A glutamine on one helix of bacterial branched-chain amino acid aminotransferase sat in the middle of the site for this nanobody, its amide able to both donate and accept hydrogen bonds. Structures and changes in binding were all computed, with nothing measured at the bench.

The target sequence: MLEAKDRGADNGIFIDQRGMVAESSNMNVAFVTKGRVFRHPPFDAILTGITIQRVLQFAERLVQQGELKEIRIADIPVTEGRQAAEMMLIGSSIKVAPVVQWDGQPIGDGKPGPITKKLLEMWNEDTRSATDQLVAVPYPD

The starting nanobody, numbered sequentially along the chain: QVQLQESGGGLVQAGGSLRLSCAVSGIIFSTYNLYWYRQAPGKQRELVAIIFPTGSTIYADSAKGRFTISRDNTKNTVYLQMDNLKPEDTAVYYCNAVKGDNPYWGQGTQVTVSS

Here is the predicted structure of the unmutated complex.
Amino acid sequence: MLEAKDRGADNGIFIDQRGMVAESSNMNVAFVTKGRVFRHPPFDAILTGITIQRVLQFAERLVQQGELKEIRIADIPVTEGRQAAEMMLIGSSIKVAPVVQWDGQPIGDGKPGPITKKLLEMWNEDTRSATDQLVAVPYPD
Amino acid sequence: QVQLQESGGGLVQAGGSLRLSCAVSGIIFSTYNLYWYRQAPGKQRELVAIIFPTGSTIYADSAKGRFTISRDNTKNTVYLQMDNLKPEDTAVYYCNAVKGDNPYWGQGTQVTVSS
Repeated sequence: MLEAKDRGADNGIFIDQRGMVAESSNMNVAFVTKGRVFRHPPFDAILTGITIQRVLQFAERLVQQGELKEIRIADIPVTEGRQAAEMMLIGSSIKVAPVVQWDGQPIGDGKPGPITKKLLEMWNEDTRSATDQLVAVPYPD
Repeated sequence: QVQLQESGGGLVQAGGSLRLSCAVSGIIFSTYNLYWYRQAPGKQRELVAIIFPTGSTIYADSAKGRFTISRDNTKNTVYLQMDNLKPEDTAVYYCNAVKGDNPYWGQGTQVTVSS
């Protein structure tokens, strides 16, 4: 069980020895700043690339729609993460899951944020569209 | 069959420039997200730049201001213009084409930046 005080309600988050938010083999962590910047730490393309590439596609659409200002992939100090408006976990099983508190302290207003909700909706729509469009598919999903 | 072939790598002095190309066949190129990644020995394969079908781009901080990703849908080719190269840019550079869950990778091209 990952330690709850480092992540919030559901899953643990790795912090590296430099004090930066780090990805795990199973999950990525991302934030939305109060300035509406989508932040994600650098990631291993082989290990987690498919999952984060999917979310980056959705986040790019939110930039085009004016709901996000930009996307920045760079180191995230823990102190910056603590000041974010939204925090989320990203993974193949969990899709996009909000994190509403970290070490007992709320992130933003302590509720699932609007960007996080939209990213999950976009993920669900993308999965449903791929499986609900009837094409001659020789194998189930 | 889908093929991605990178070219344009080589040895260059620090401060110099290179233009990488990735020619893609076997997909509807205009609908794919195109990525450049790089991998130095003993390190993870890290993002350099993304270009979307819309023409929008995202750069890793290490590439901003020095590298430019572009695409030519008439030639089914994605490019990485690399300016002001530094020794730490030495890596194998990979192109990657993605639509939904279908990633395709090239074999990579070596870039070596001497000081």

That glutamine was the target's Gln53, met by the binder's Tyr35, Tyr37 and Asn96. The binder's CDR2 loop lay farther along the same helix, while its framework covered the target's loop around Phe43. Each mutant was compared with the parent, the best design up to that point.

For asparagine in place of the binder's Val98, in CDR3, the predicted verdict was strongly unfavorable. Valine had only grazed the target's Gln53, yet the mutant could not be placed reliably on the target. So slight a contact did not explain so large a loss.

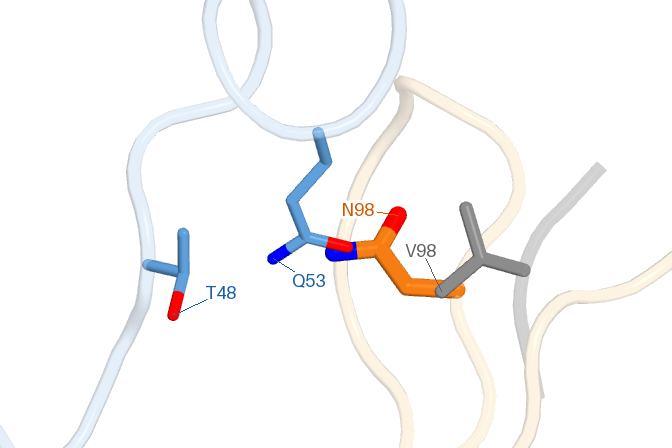
Asparagine in place of Val98 near the target's Thr48 and Gln53, with the old side chain gray, the new one orange and target residues blue. Throughout, dashed lines are the polar contacts of just the one model drawn; the description keeps to bonds found in a majority of the models.

With tryptophan in place of Ile58, in CDR2, modelled binding worsened sharply. Isoleucine had rested against the target's Ile71, whereas tryptophan reached Phe43 and Ile73 and hydrogen-bonded to the latter's backbone. The binder shifted, gaining other contacts but losing those of its Tyr37 with the target's Phe43 and Ala45, and of its Gln44 with Asp44. The bulky ring probably fit only by displacing the framework.

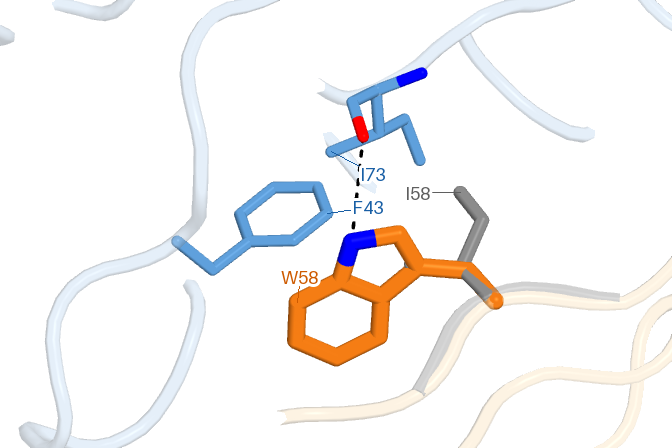
Tryptophan in place of Ile58 beside the target's Phe43 and Ile73, with the old binder laid onto the new pose.

Against the parent, the mutant with glutamine in place of Val98 lost heavily on predicted affinity. The longer side chain pressed against the target's Gln53, and the binder moved. Its Tyr35 traded packing for a hydrogen bond to Gln53, and its Lys64 found the target's Glu70, but Tyr37 let go of both Gln53 and Phe43. The new contacts apparently could not repay that disruption.

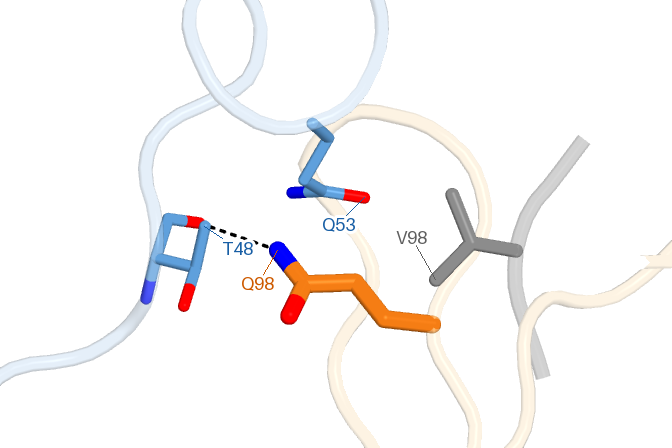
Glutamine in place of Val98, with the target's Thr48 and Gln53.

Given valine in place of Ile58, the binder was predicted to be an essentially unchanged partner. Valine, also branched and hydrophobic, kept the contact with the target's Ile71. Elsewhere, the binder's Gly100 gained a backbone hydrogen bond to the target's Gln57, while Ser56 stopped packing against Glu60. The parent stayed.

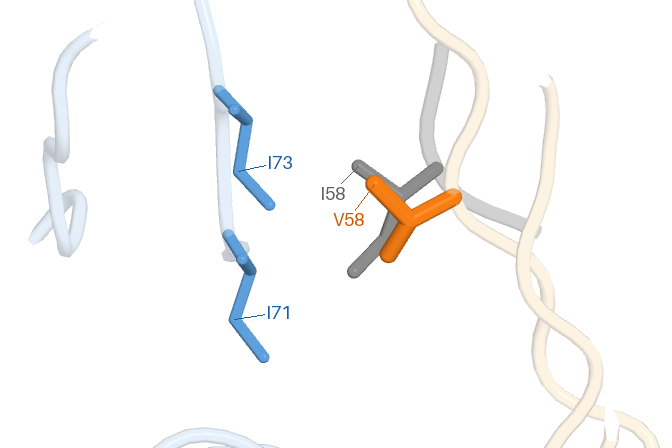
Valine in place of Ile58, with the target's Ile71 and Ile73.

With leucine in place of Phe52, in CDR2, the binder was expected to bind far worse. The ring had lain across the target's Leu56, Gln57 and Glu60, and without it no dependable binding mode emerged. Leucine is hydrophobic too, which suggested that the ring's breadth or flatness mattered.

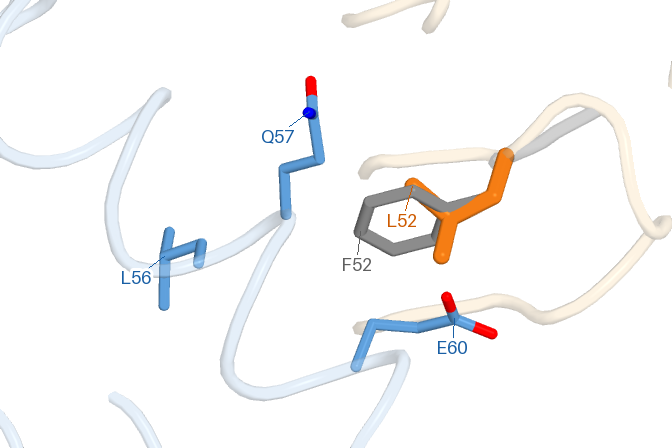
Leucine in place of Phe52, laid onto the parent's pose by the target's Leu56, Gln57 and Glu60.

The model suggested that asparagine in place of Phe52 left affinity much lower than before. The mutant's position was again uncertain. Although the target's Gln57 and Glu60 have polar tips, a small amide presumably could not cover their carbon stems and Leu56 as the ring had.

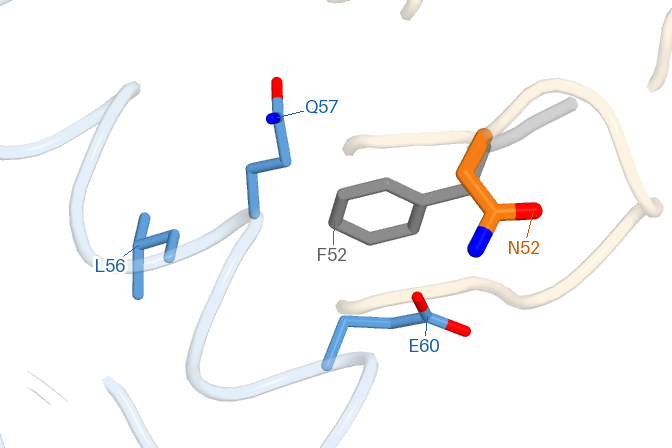
Asparagine in place of Phe52, laid onto the parent's pose by the target's Leu56, Gln57 and Glu60.

For arginine in place of Asn33, in CDR1, the computed verdict was very unfavorable. Asparagine had hydrogen-bonded to the target's Gln57, while the mutant had no trustworthy placement. A long, positive side chain may have been hard to accommodate so near the target's own Arg54.

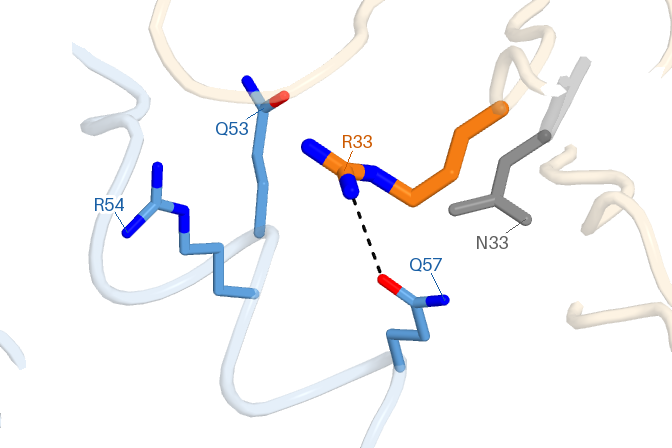
Arginine in place of Asn33, with the target's Gln53, Arg54 and Gln57.

When histidine stood in place of Tyr35, also in CDR1, predicted binding fell steeply. Tyrosine had leaned on the target's Gln53, and the mutant yielded no convincing complex. Histidine's smaller, more polar ring perhaps made a poorer seat for that glutamine.

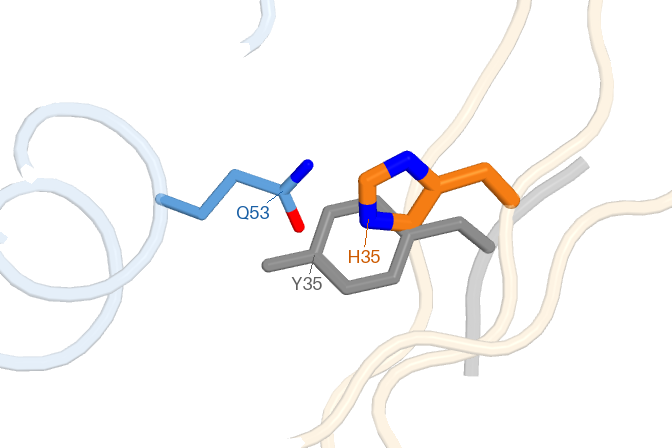
Histidine in place of Tyr35, with the target's Gln53.

The mutant with glycine in place of the binder's Ile50, in CDR2, lost to the parent on modelled affinity. Isoleucine had just brushed the target's Leu56. Glycine made no lasting contact, and the hydrogen bond from the binder's Thr54 to the target's Glu60 disappeared, so the isoleucine may have been bracing its own loop.

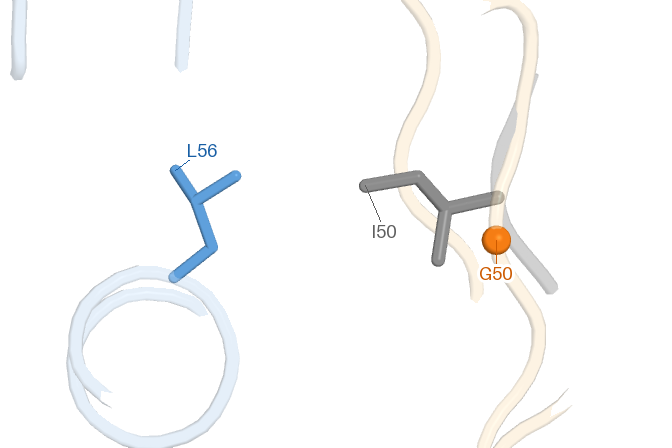
Glycine in place of the binder's Ile50, with the target's Leu56.

Glutamine in place of Pro103, in CDR3, made the binder a looser partner in the prediction. Both residues lay against the target's Ile50, so the contacts offered no explanation. Proline's rigid, nonpolar ring may have steadied the loop or better suited that hydrophobic neighbor.

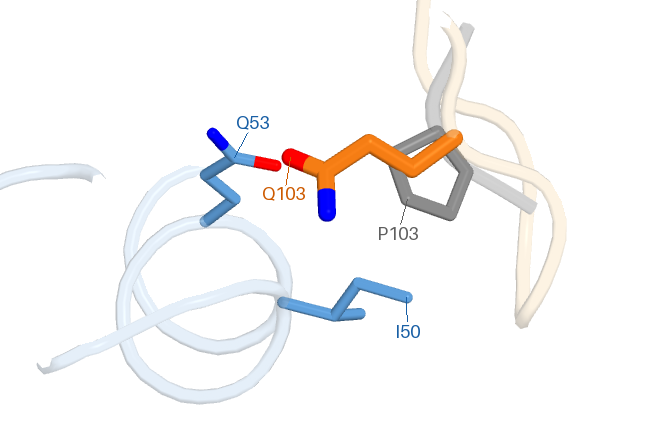
Glutamine in place of Pro103, with the target's Ile50 and Gln53.

Given glutamine in place of Phe52, the binder was predicted to hold the target far less well. As with asparagine, no reliable arrangement was found. Extra length evidently did not let an amide stand in for the ring over the target's Leu56, Gln57 and Glu60.

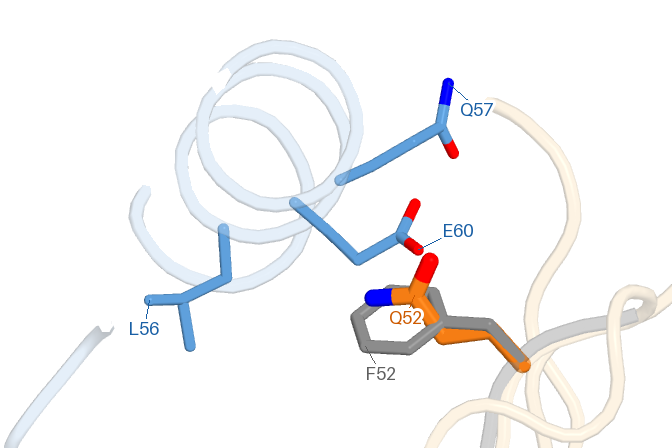
Glutamine in place of Phe52, laid onto the parent's pose by the target's Leu56, Gln57 and Glu60.

According to the model, threonine in place of Asn33 left affinity higher than before, and this mutant became the parent. Threonine gave up asparagine's hydrogen bond and only skimmed the target's Gln57, which instead bonded to the backbone of the binder's Gly100. A compact residue may have left CDR3 room to settle. However, the same bond had appeared with Val58 and brought no net gain, so it was probably not the whole story.

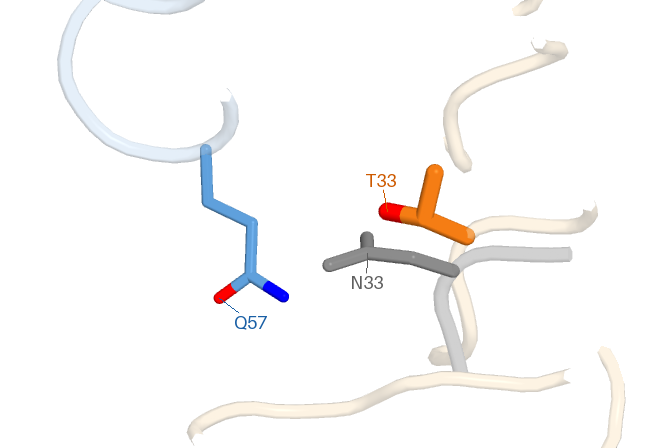
Threonine in place of Asn33, with the target's Gln57.

For asparagine in place of Val98, now alongside Thr33, the predicted verdict was favorable, and the new parent carried both substitutions. Valine had lightly touched the target's Gln53 and Gln57. Asparagine hydrogen-bonded to Gln53 and made a backbone hydrogen bond with Gln57. This very substitution had been badly damaging alongside Asn33, so its value depended on position 33, perhaps because threonine freed the space it needed near Gln57.

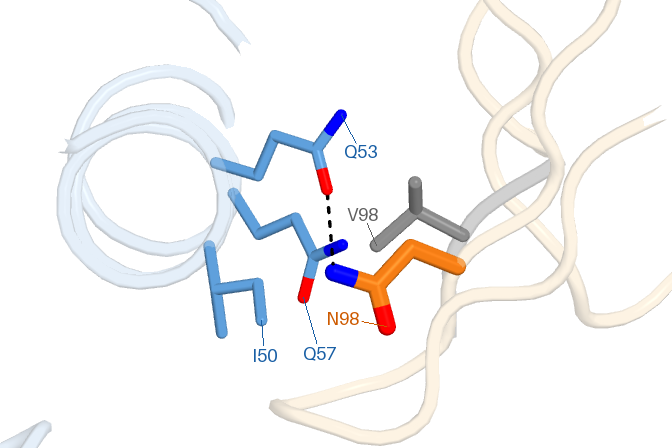
Asparagine in place of Val98, with the target's Ile50, Gln53 and Gln57.

With glycine in place of Asn96, in CDR3, computed binding dropped greatly. Asparagine's hydrogen bond to the target's Gln53 went, and glycine offered no stable contact. The binder's Tyr37 also lost its bond to Gln53, and its Gln44 parted from the target's Asp44, though Ile58 gained a contact with Ile73. Asn96 seemed to support a wider network.

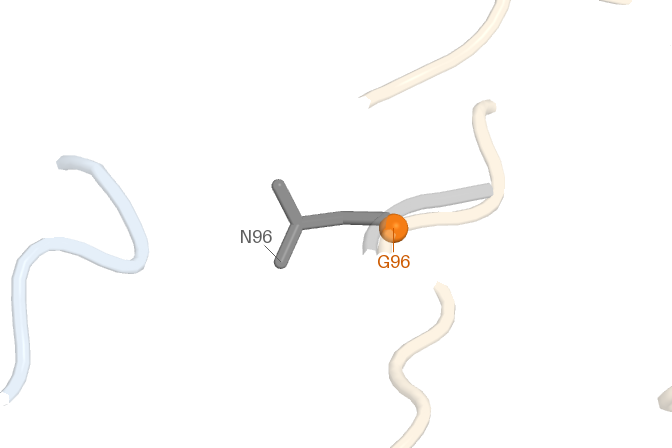
Glycine in place of Asn96, with the old binder laid onto the new pose and no target residue close enough to draw.

The mutant with glycine in place of Phe52 trailed the parent by a wide margin on predicted affinity. With no side chain to cover the target's Leu56, Gln57 and Glu60, it found no credible position. Even the improved parent appeared to depend on the ring.

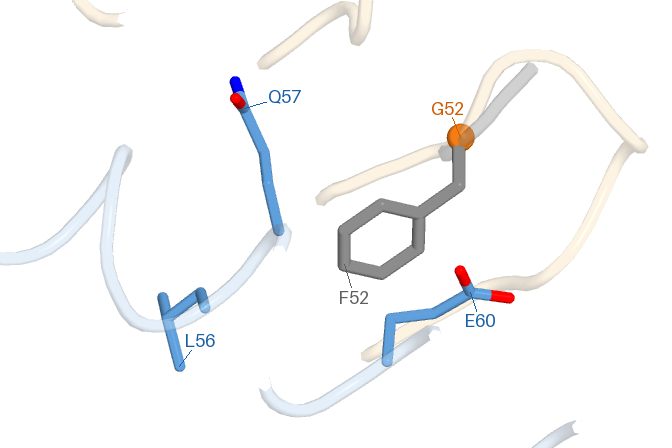
Glycine in place of Phe52, laid onto the parent's pose by the target's Leu56, Gln57 and Glu60.

The best design overall carried Thr33 and Asn98. It had a confidently modelled interface and was predicted to bind better than the starting nanobody.

Its sequence: QVQLQESGGGLVQAGGSLRLSCAVSGIIFSTYTLYWYRQAPGKQRELVAIIFPTGSTIYADSAKGRFTISRDNTKNTVYLQMDNLKPEDTAVYYCNANKGDNPYWGQGTQVTVSS

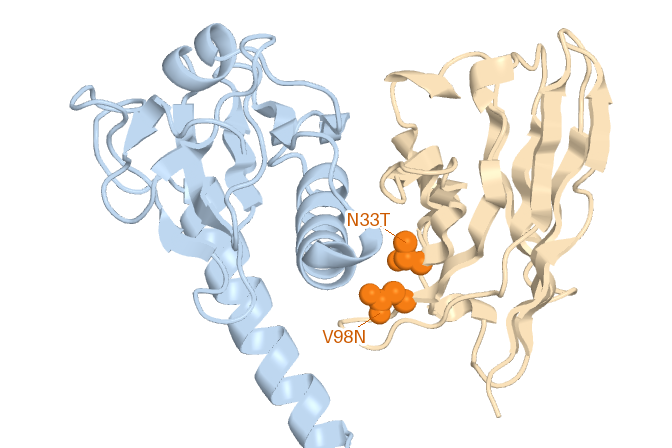
The final complex, with the target pale blue, the binder pale orange and the side chains that differ from the start as orange spheres.

For this target, the predictions favored a binder that surrounded Gln53, with Tyr35 against it and Tyr37, Asn96 and Asn98 hydrogen-bonding to it. Asn98 helped only with compact threonine at position 33. They also favored Phe52 across the target's Leu56, Gln57 and Glu60, a modest branched hydrophobe at binder position 58 against Ile71, and keeping the binder's Ile50 and Pro103. Salt bridges from the binder's Asp61 and Asp101 to the target's Arg72 and Arg54 were present but never tested by substitution.

The predictions argued against giving up the ring at binder position 52, shrinking positions 35, 50 or 96, and putting large side chains at 33 or 58. New contacts, such as those of Trp58 or Gln98, were a poor trade when they came with a shift that pulled Tyr37 from the target's Phe43.